Designing a minibinder against a Burkholderia Fis family regulator

The target is a Fis family transcriptional regulator from Burkholderia, or possibly one domain of it. The site is a largely helical surface, bordered by loops, that mixes hydrophobic and polar side chains.

Target sequence: MKPRTKPTSHRSKKPLSKDMLLPLTAAVARKKALEHHLALASLQNGNGTPDALSKVFQTIYLAYFVHEATVGRHDLDQFRMAEAAVVDCAVAGKKTDIFEIPAAGRAAVEHILLMHDQQLATVPAHVIATAHARLAQFVANEKLSPIAGV

Starting binder, 64 residues: MSLYEIILLNAERVIAAVRANPGLSREERERRLAEPYKNAVEAYKKTGSPELAEAIRQIEELLR

A model of the two together, with the target as the first chain:
């Protein structure tokens, strides 16, 4: 007979579904990619808002968490440059209500968002879910940066 | 500025923008408020921030 009781632990012992071992569906991955690329475009064409900035900022950190989980803590310069650009955008935008990514950081931000497109298409869905959980924990802890090696 | 500070700033400004536009349908308010709401709720779960609690309360009022 099939056992129905799952072991009790600090983590519920439900088996991971086979869907979580696969990448996100192409439709879901494209929707997420469209959202962050539209957000970045608005921060470069004079239509920037704090909402668009929040999306790009979160995307950079999600990309970092997925990168750390899959590749490790190396090749971090582009993440640091992208983070600096969105921080500068936030500081200036709070003062002026104009939210634009500074020219010096645009290539780094674009690079990280394109990296995240590949991550969404190729990594198992549970890696993406874990990155979202790490982002929520990071925001809750009010730390300034999750990127190693300041 | 931290991501926490941007999340709070965004929630506050989207609330203000929706209130400044009383002709928006409920569906239009939902579309504008959904992401700020999700982000505020996720940040509130761990911080207990009174500023986030107030932002969440105001978003919920605007979604009724």

Every structure and outcome here is computed, so even a believable effect on binding is only a prediction. Each variant is built on the current lead, initially the starting binder, and compared with it.

1. Ser2→Val with Leu3→Ile gives a large predicted loss. Binder Leu3, in the first helix, sits against target Phe57, Gln58, Tyr61, Leu135 and Val139, while Ser2, in the loop before it, only grazes the target. The variant cannot be placed reliably. Isoleucine branches nearer the backbone and may fit this patch poorly, though either mutation could be responsible.

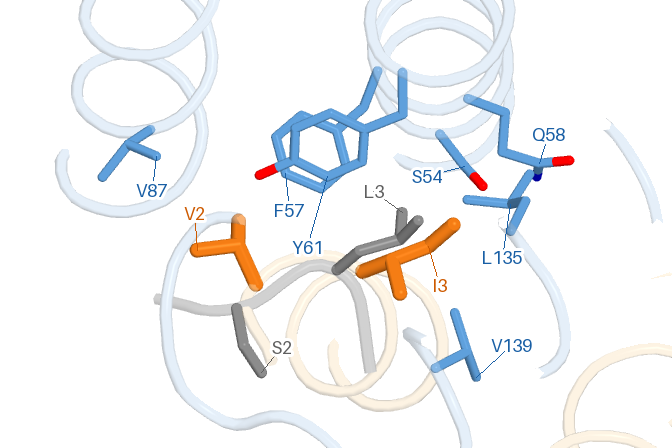
Binder Leu3→Ile and Ser2→Val near target Phe57, Tyr61 and Val139, with old side chains gray, new ones orange and target residues blue. These views use one predicted model apiece and draw its polar contacts as dashes; the text follows the consensus of the predictions, so the two can differ.

2. Leu3→Glu makes the binder far less likely to bind, by the model. No convincing complex forms. Burying a carboxylate against target Phe57, Leu135 and Val139 probably costs hydration with little in return.

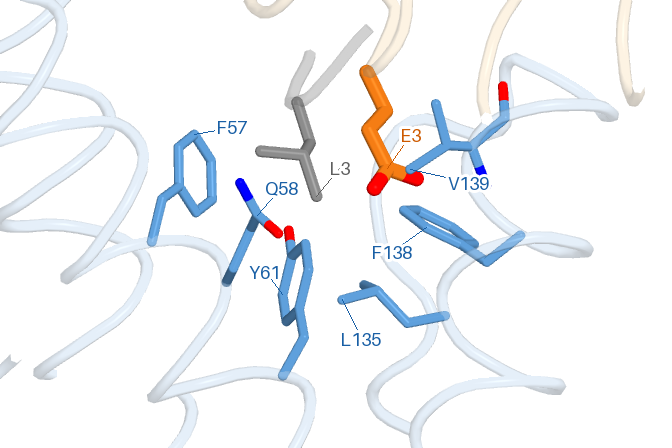
Binder Leu3→Glu, overlaid on the earlier pose, near target Phe57, Tyr61 and Val139.

3. Asn10→Leu with Lys46→Met brings a large predicted loss. Binder Asn10 rests on target Pro50 and hydrogen-bonds to both the side chain and backbone of Asp51, while Lys46, in the second helix, lies on target Ala140. The variant has no dependable pose. Leucine cannot make those hydrogen bonds, a plausible but unisolated cause.

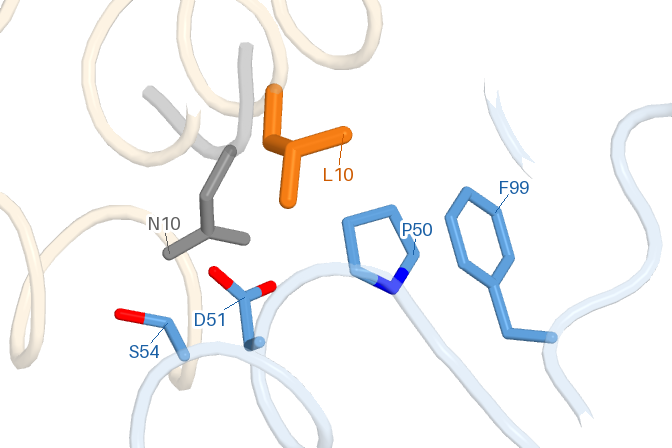
Binder Asn10→Leu near target Pro50, Asp51 and Ser54.

4. Lys46→His is a predicted gain. Histidine keeps the contact with target Ala140 and adds Ala136, which binder Glu42 now also meets. A compact ring may cover these small side chains better than flexible lysine does. This variant becomes the current lead.

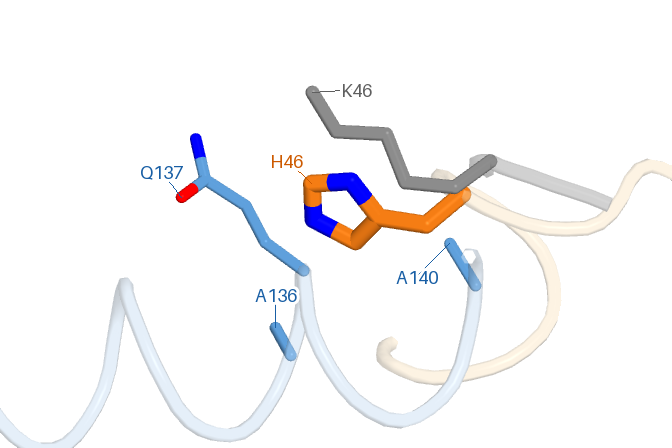
Binder Lys46→His near target Ala136, Gln137 and Ala140.

5. With Glu35→Ile and Ala43→Ile, the model finds binding less likely. In the second helix, binder position 35 gives up its salt bridge to target Lys55. Ile43 presses on target Ala136 and Val139, where alanine hardly reached Val139, but binder Met1 loses target Val91. The added bulk may shift the binder, so more local contact need not help.

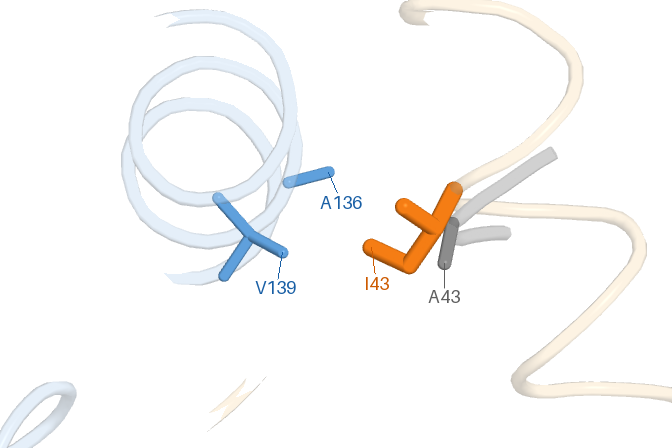
Binder Ala43→Ile near target Ala136 and Val139.

6. Tyr4→Asp produces a large predicted loss. Binder Tyr4 only brushes target Val139, yet without it the model finds no trustworthy placement. So light a contact does not explain the result. Repulsion from nearby target Glu142 is one possibility.

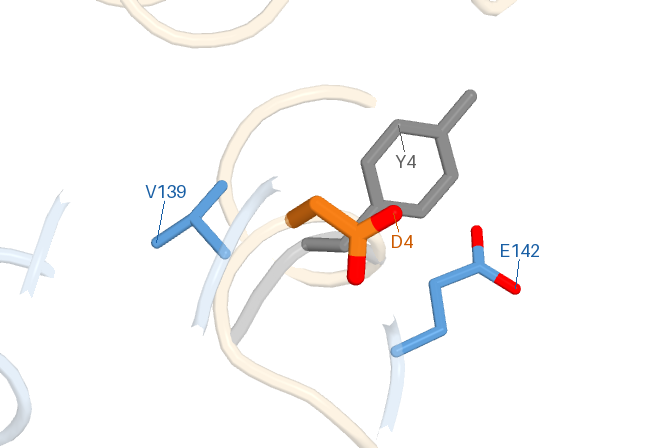
Binder Tyr4→Asp near target Val139 and Glu142.

7. Met1→His with Leu3→Ser is much less likely to bind, by the model. Binder Met1 lies across target Ala90, Val91 and Lys94, and serine is too small and polar to fill the space Leu3 occupies. The variant finds no convincing position, perhaps because it disturbs both hydrophobic contacts.

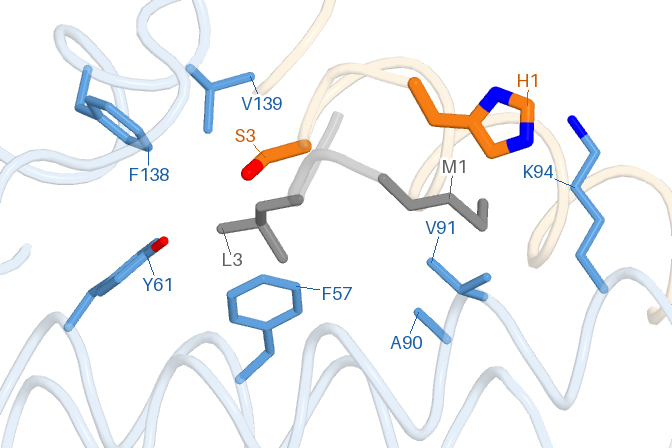
Binder Leu3→Ser and Met1→His, overlaid on the earlier pose, near target Phe57, Tyr61, Val91 and Lys94.

8. Asn39→Gln with Glu42→Asp results in a predicted loss. Binder Asn39 skims target Ser54 and Gln58, and the longer glutamine forms a hydrogen bond to Ser54. The shorter Asp42, however, largely withdraws from target Ala136. The new bond may not repay the lost packing.

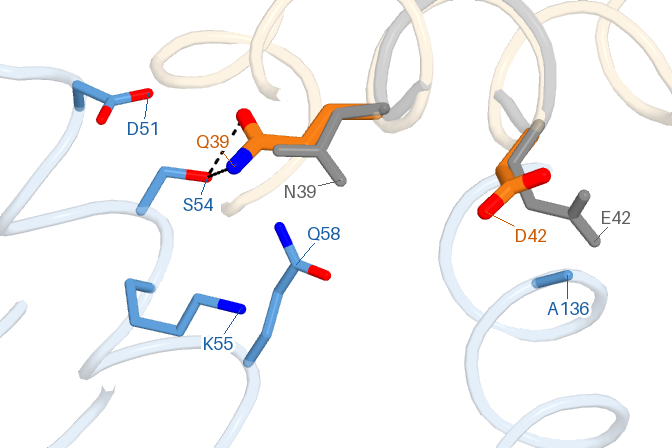
Binder Asn39→Gln and Glu42→Asp near target Ser54, Gln58 and Ala136.

9. Pro36→Ile with Glu42→Ala leaves the binder less likely to bind, by the model. Binder Pro36 lightly touches target Asp51 and Glu42 rests on target Ala136, but neither replacement holds a contact. Shortening residue 42 again accompanies a loss, though removing proline could also alter the second helix.

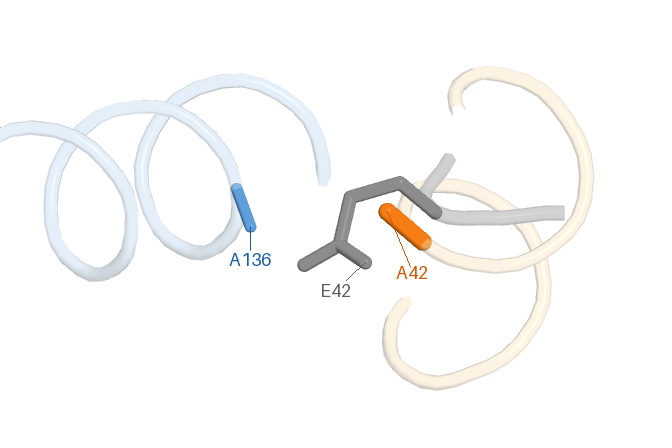
Binder Glu42→Ala near target Ala136.

10. Ala43→Gly is a predicted loss. Both side chains sit at the edge of contact with target Val139, but neighbouring binder Glu42 now loses target Ala136. Glycine probably loosens the helix that holds it in place.

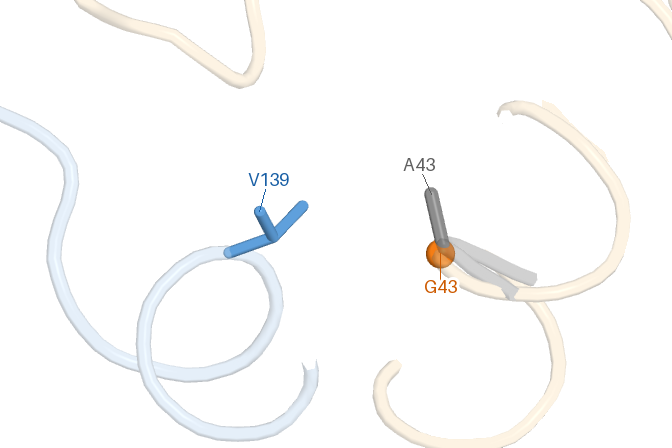
Binder Ala43→Gly near target Val139.

11. For Ser2→Glu with Pro36→Leu, the predicted loss is large. Binder Ser2 and Pro36 only graze target Phe57 and Asp51, respectively, yet the variant has no reliable pose. These faint contacts leave the result unexplained.

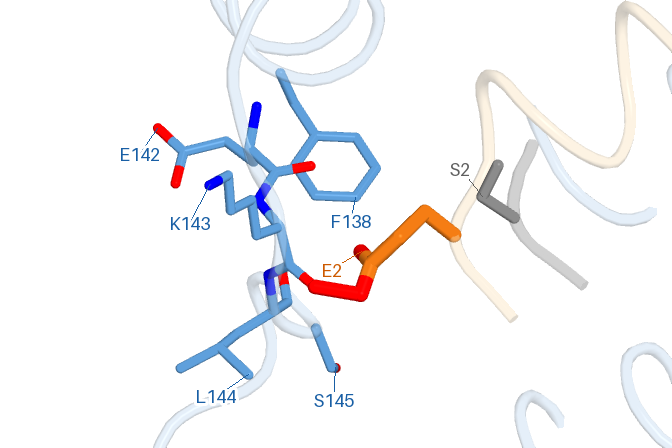
Binder Ser2→Glu near target Glu142, Lys143 and Leu144.

12. Ile6→Leu with Asn39→Asp makes binding more likely, by the model. In the first helix, binder Leu6 keeps target Leu53 and Ser54 and trades Ala90 for Pro50 and Phe57. Binder Asp39 gains a hydrogen bond to target Gln58, although Met1 slips off target Val91. Either the new packing or the new bond could account for the gain. Both mutations enter the current lead.

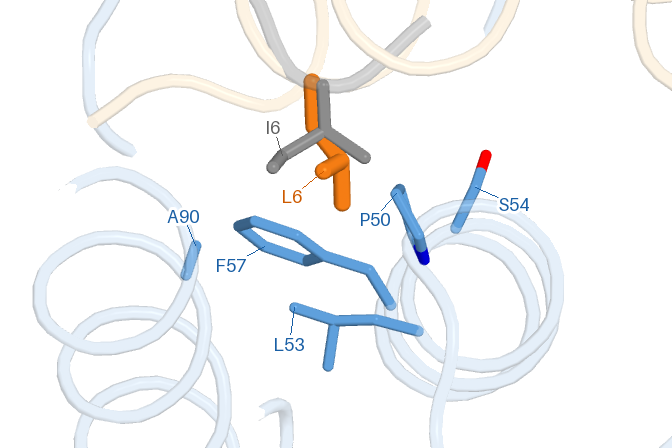
Binder Ile6→Leu near target Pro50, Leu53, Ser54 and Phe57.

13. Arg13→Lys with Val14→Ala yields a large predicted gain. Binder Lys13 preserves arginine's salt bridge to target Asp97 and also lies against Pro50, while binder Glu35 picks up target Asp51. Position 14 has no lasting target contact either way. Lysine's slimmer tip may fit better, or alanine may favor the helix, and the pair does not separate these effects. Both are carried forward.

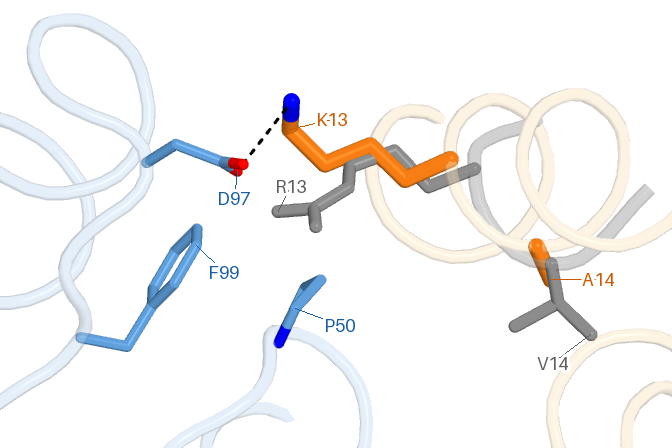
Binder Arg13→Lys and Val14→Ala near target Pro50, Asp97 and Phe99.

14. Leu33→Phe with Glu35→Gly gives a predicted gain. Binder residue 33 stays off the target, and Gly35 gives up the salt bridge to target Lys55 and most contact with Asp51. Elsewhere, binder Lys13 reaches target Phe99 and Asp39 adds a hydrogen bond to target Ser54. Removing a carboxylate beside Asp51, or repacking the binder around phenylalanine, may let the helices settle. The salt bridge thus appears dispensable, and this variant becomes the current lead.

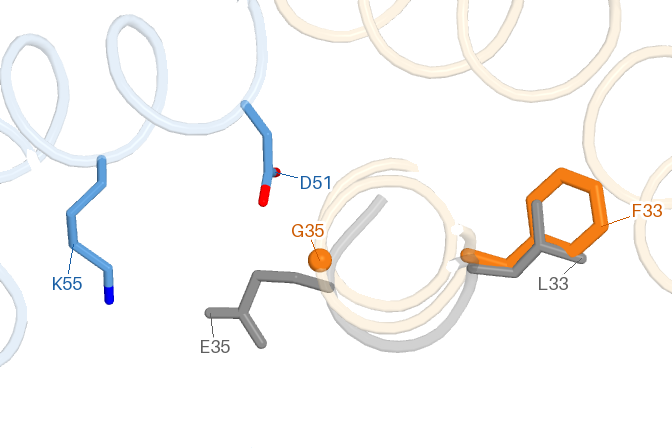
Binder Glu35→Gly and Leu33→Phe, with target Asp51 and Lys55.

15. Asp39→Leu with His46→Met is far less likely to bind, by the model. Leucine removes binder Asp39's like-charge approach to target Asp51, but also its hydrogen bonds to Ser54 and Gln58. Binder Met46 keeps target Ala136 and adds Val139. The lost bonds are a plausible cause, though methionine at 46 also figured in variant 3.

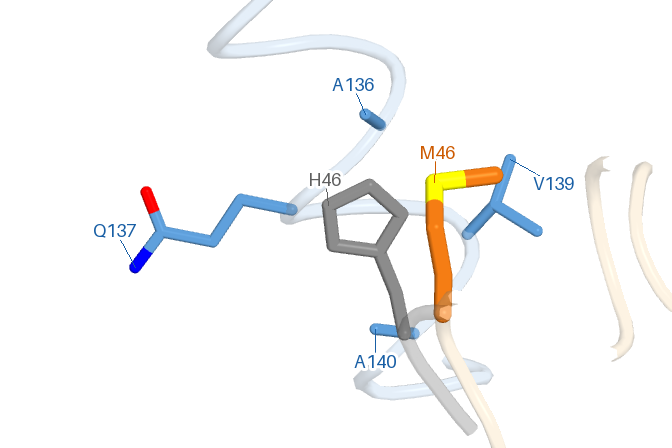
Binder His46→Met near target Ala136, Val139 and Ala140.

16. Met1→Gln with Pro36→Ala brings a predicted loss. Binder Gln1 keeps target Ala90 but lets go of Lys94. Binder Ala36 replaces proline's packing on target Asp51 with a backbone hydrogen bond, and Leu6 regains target Pro50. These additions apparently fail to offset losing methionine's greasy reach or proline's rigidity.

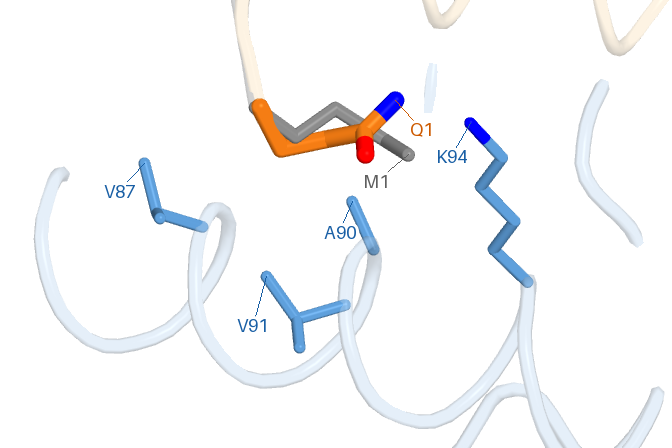
Binder Met1→Gln near target Ala90, Val91 and Lys94.

The best design overall is variant 14, carrying Ile6→Leu, Arg13→Lys, Val14→Ala, Leu33→Phe, Glu35→Gly, Asn39→Asp and Lys46→His. By the model, it is far more likely to bind than the starting binder, and its interface is predicted with confidence.

Final sequence: MSLYELILLNAEKAIAAVRANPGLSREERERRFAGPYKDAVEAYKHTGSPELAEAIRQIEELLR

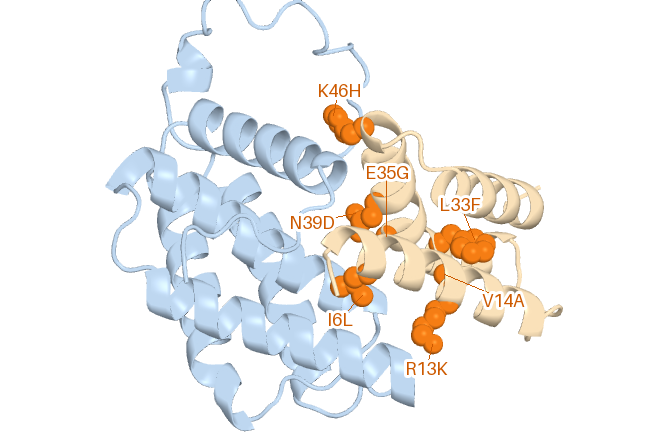
The final complex, with the target pale blue, the binder pale orange and side chains that differ from the start as orange spheres.

The predictions favor a hydrophobic anchor on the binder's first helix. Leu3 sits against target Phe57, Gln58, Tyr61 and Val139, and Leu6 against target Leu53, Ser54 and Phe57. Binder Tyr4 and Ile7 cover target Val139, while Met1 lies on target Ala90 and Lys94.

Beside this anchor, the predictions favor well-placed polar groups: binder Asn10 bonding to target Asp51, Lys13 pairing with target Asp97, and Asp39 accepting hydrogen bonds from target Ser54 and Gln58. On the second helix, they favor histidine at 46 against target Ala136, alanine at 43 and proline at 36. Several of these preferences rest on paired mutations and remain tentative.

The clearest things to avoid are acidic residues at binder positions 3 and 4 and glycine at 43. Hydrophobic replacements at 10 or 39 and shorter side chains at 42 also accompany predicted losses, even though gaining a contact nearby can make such a variant look promising.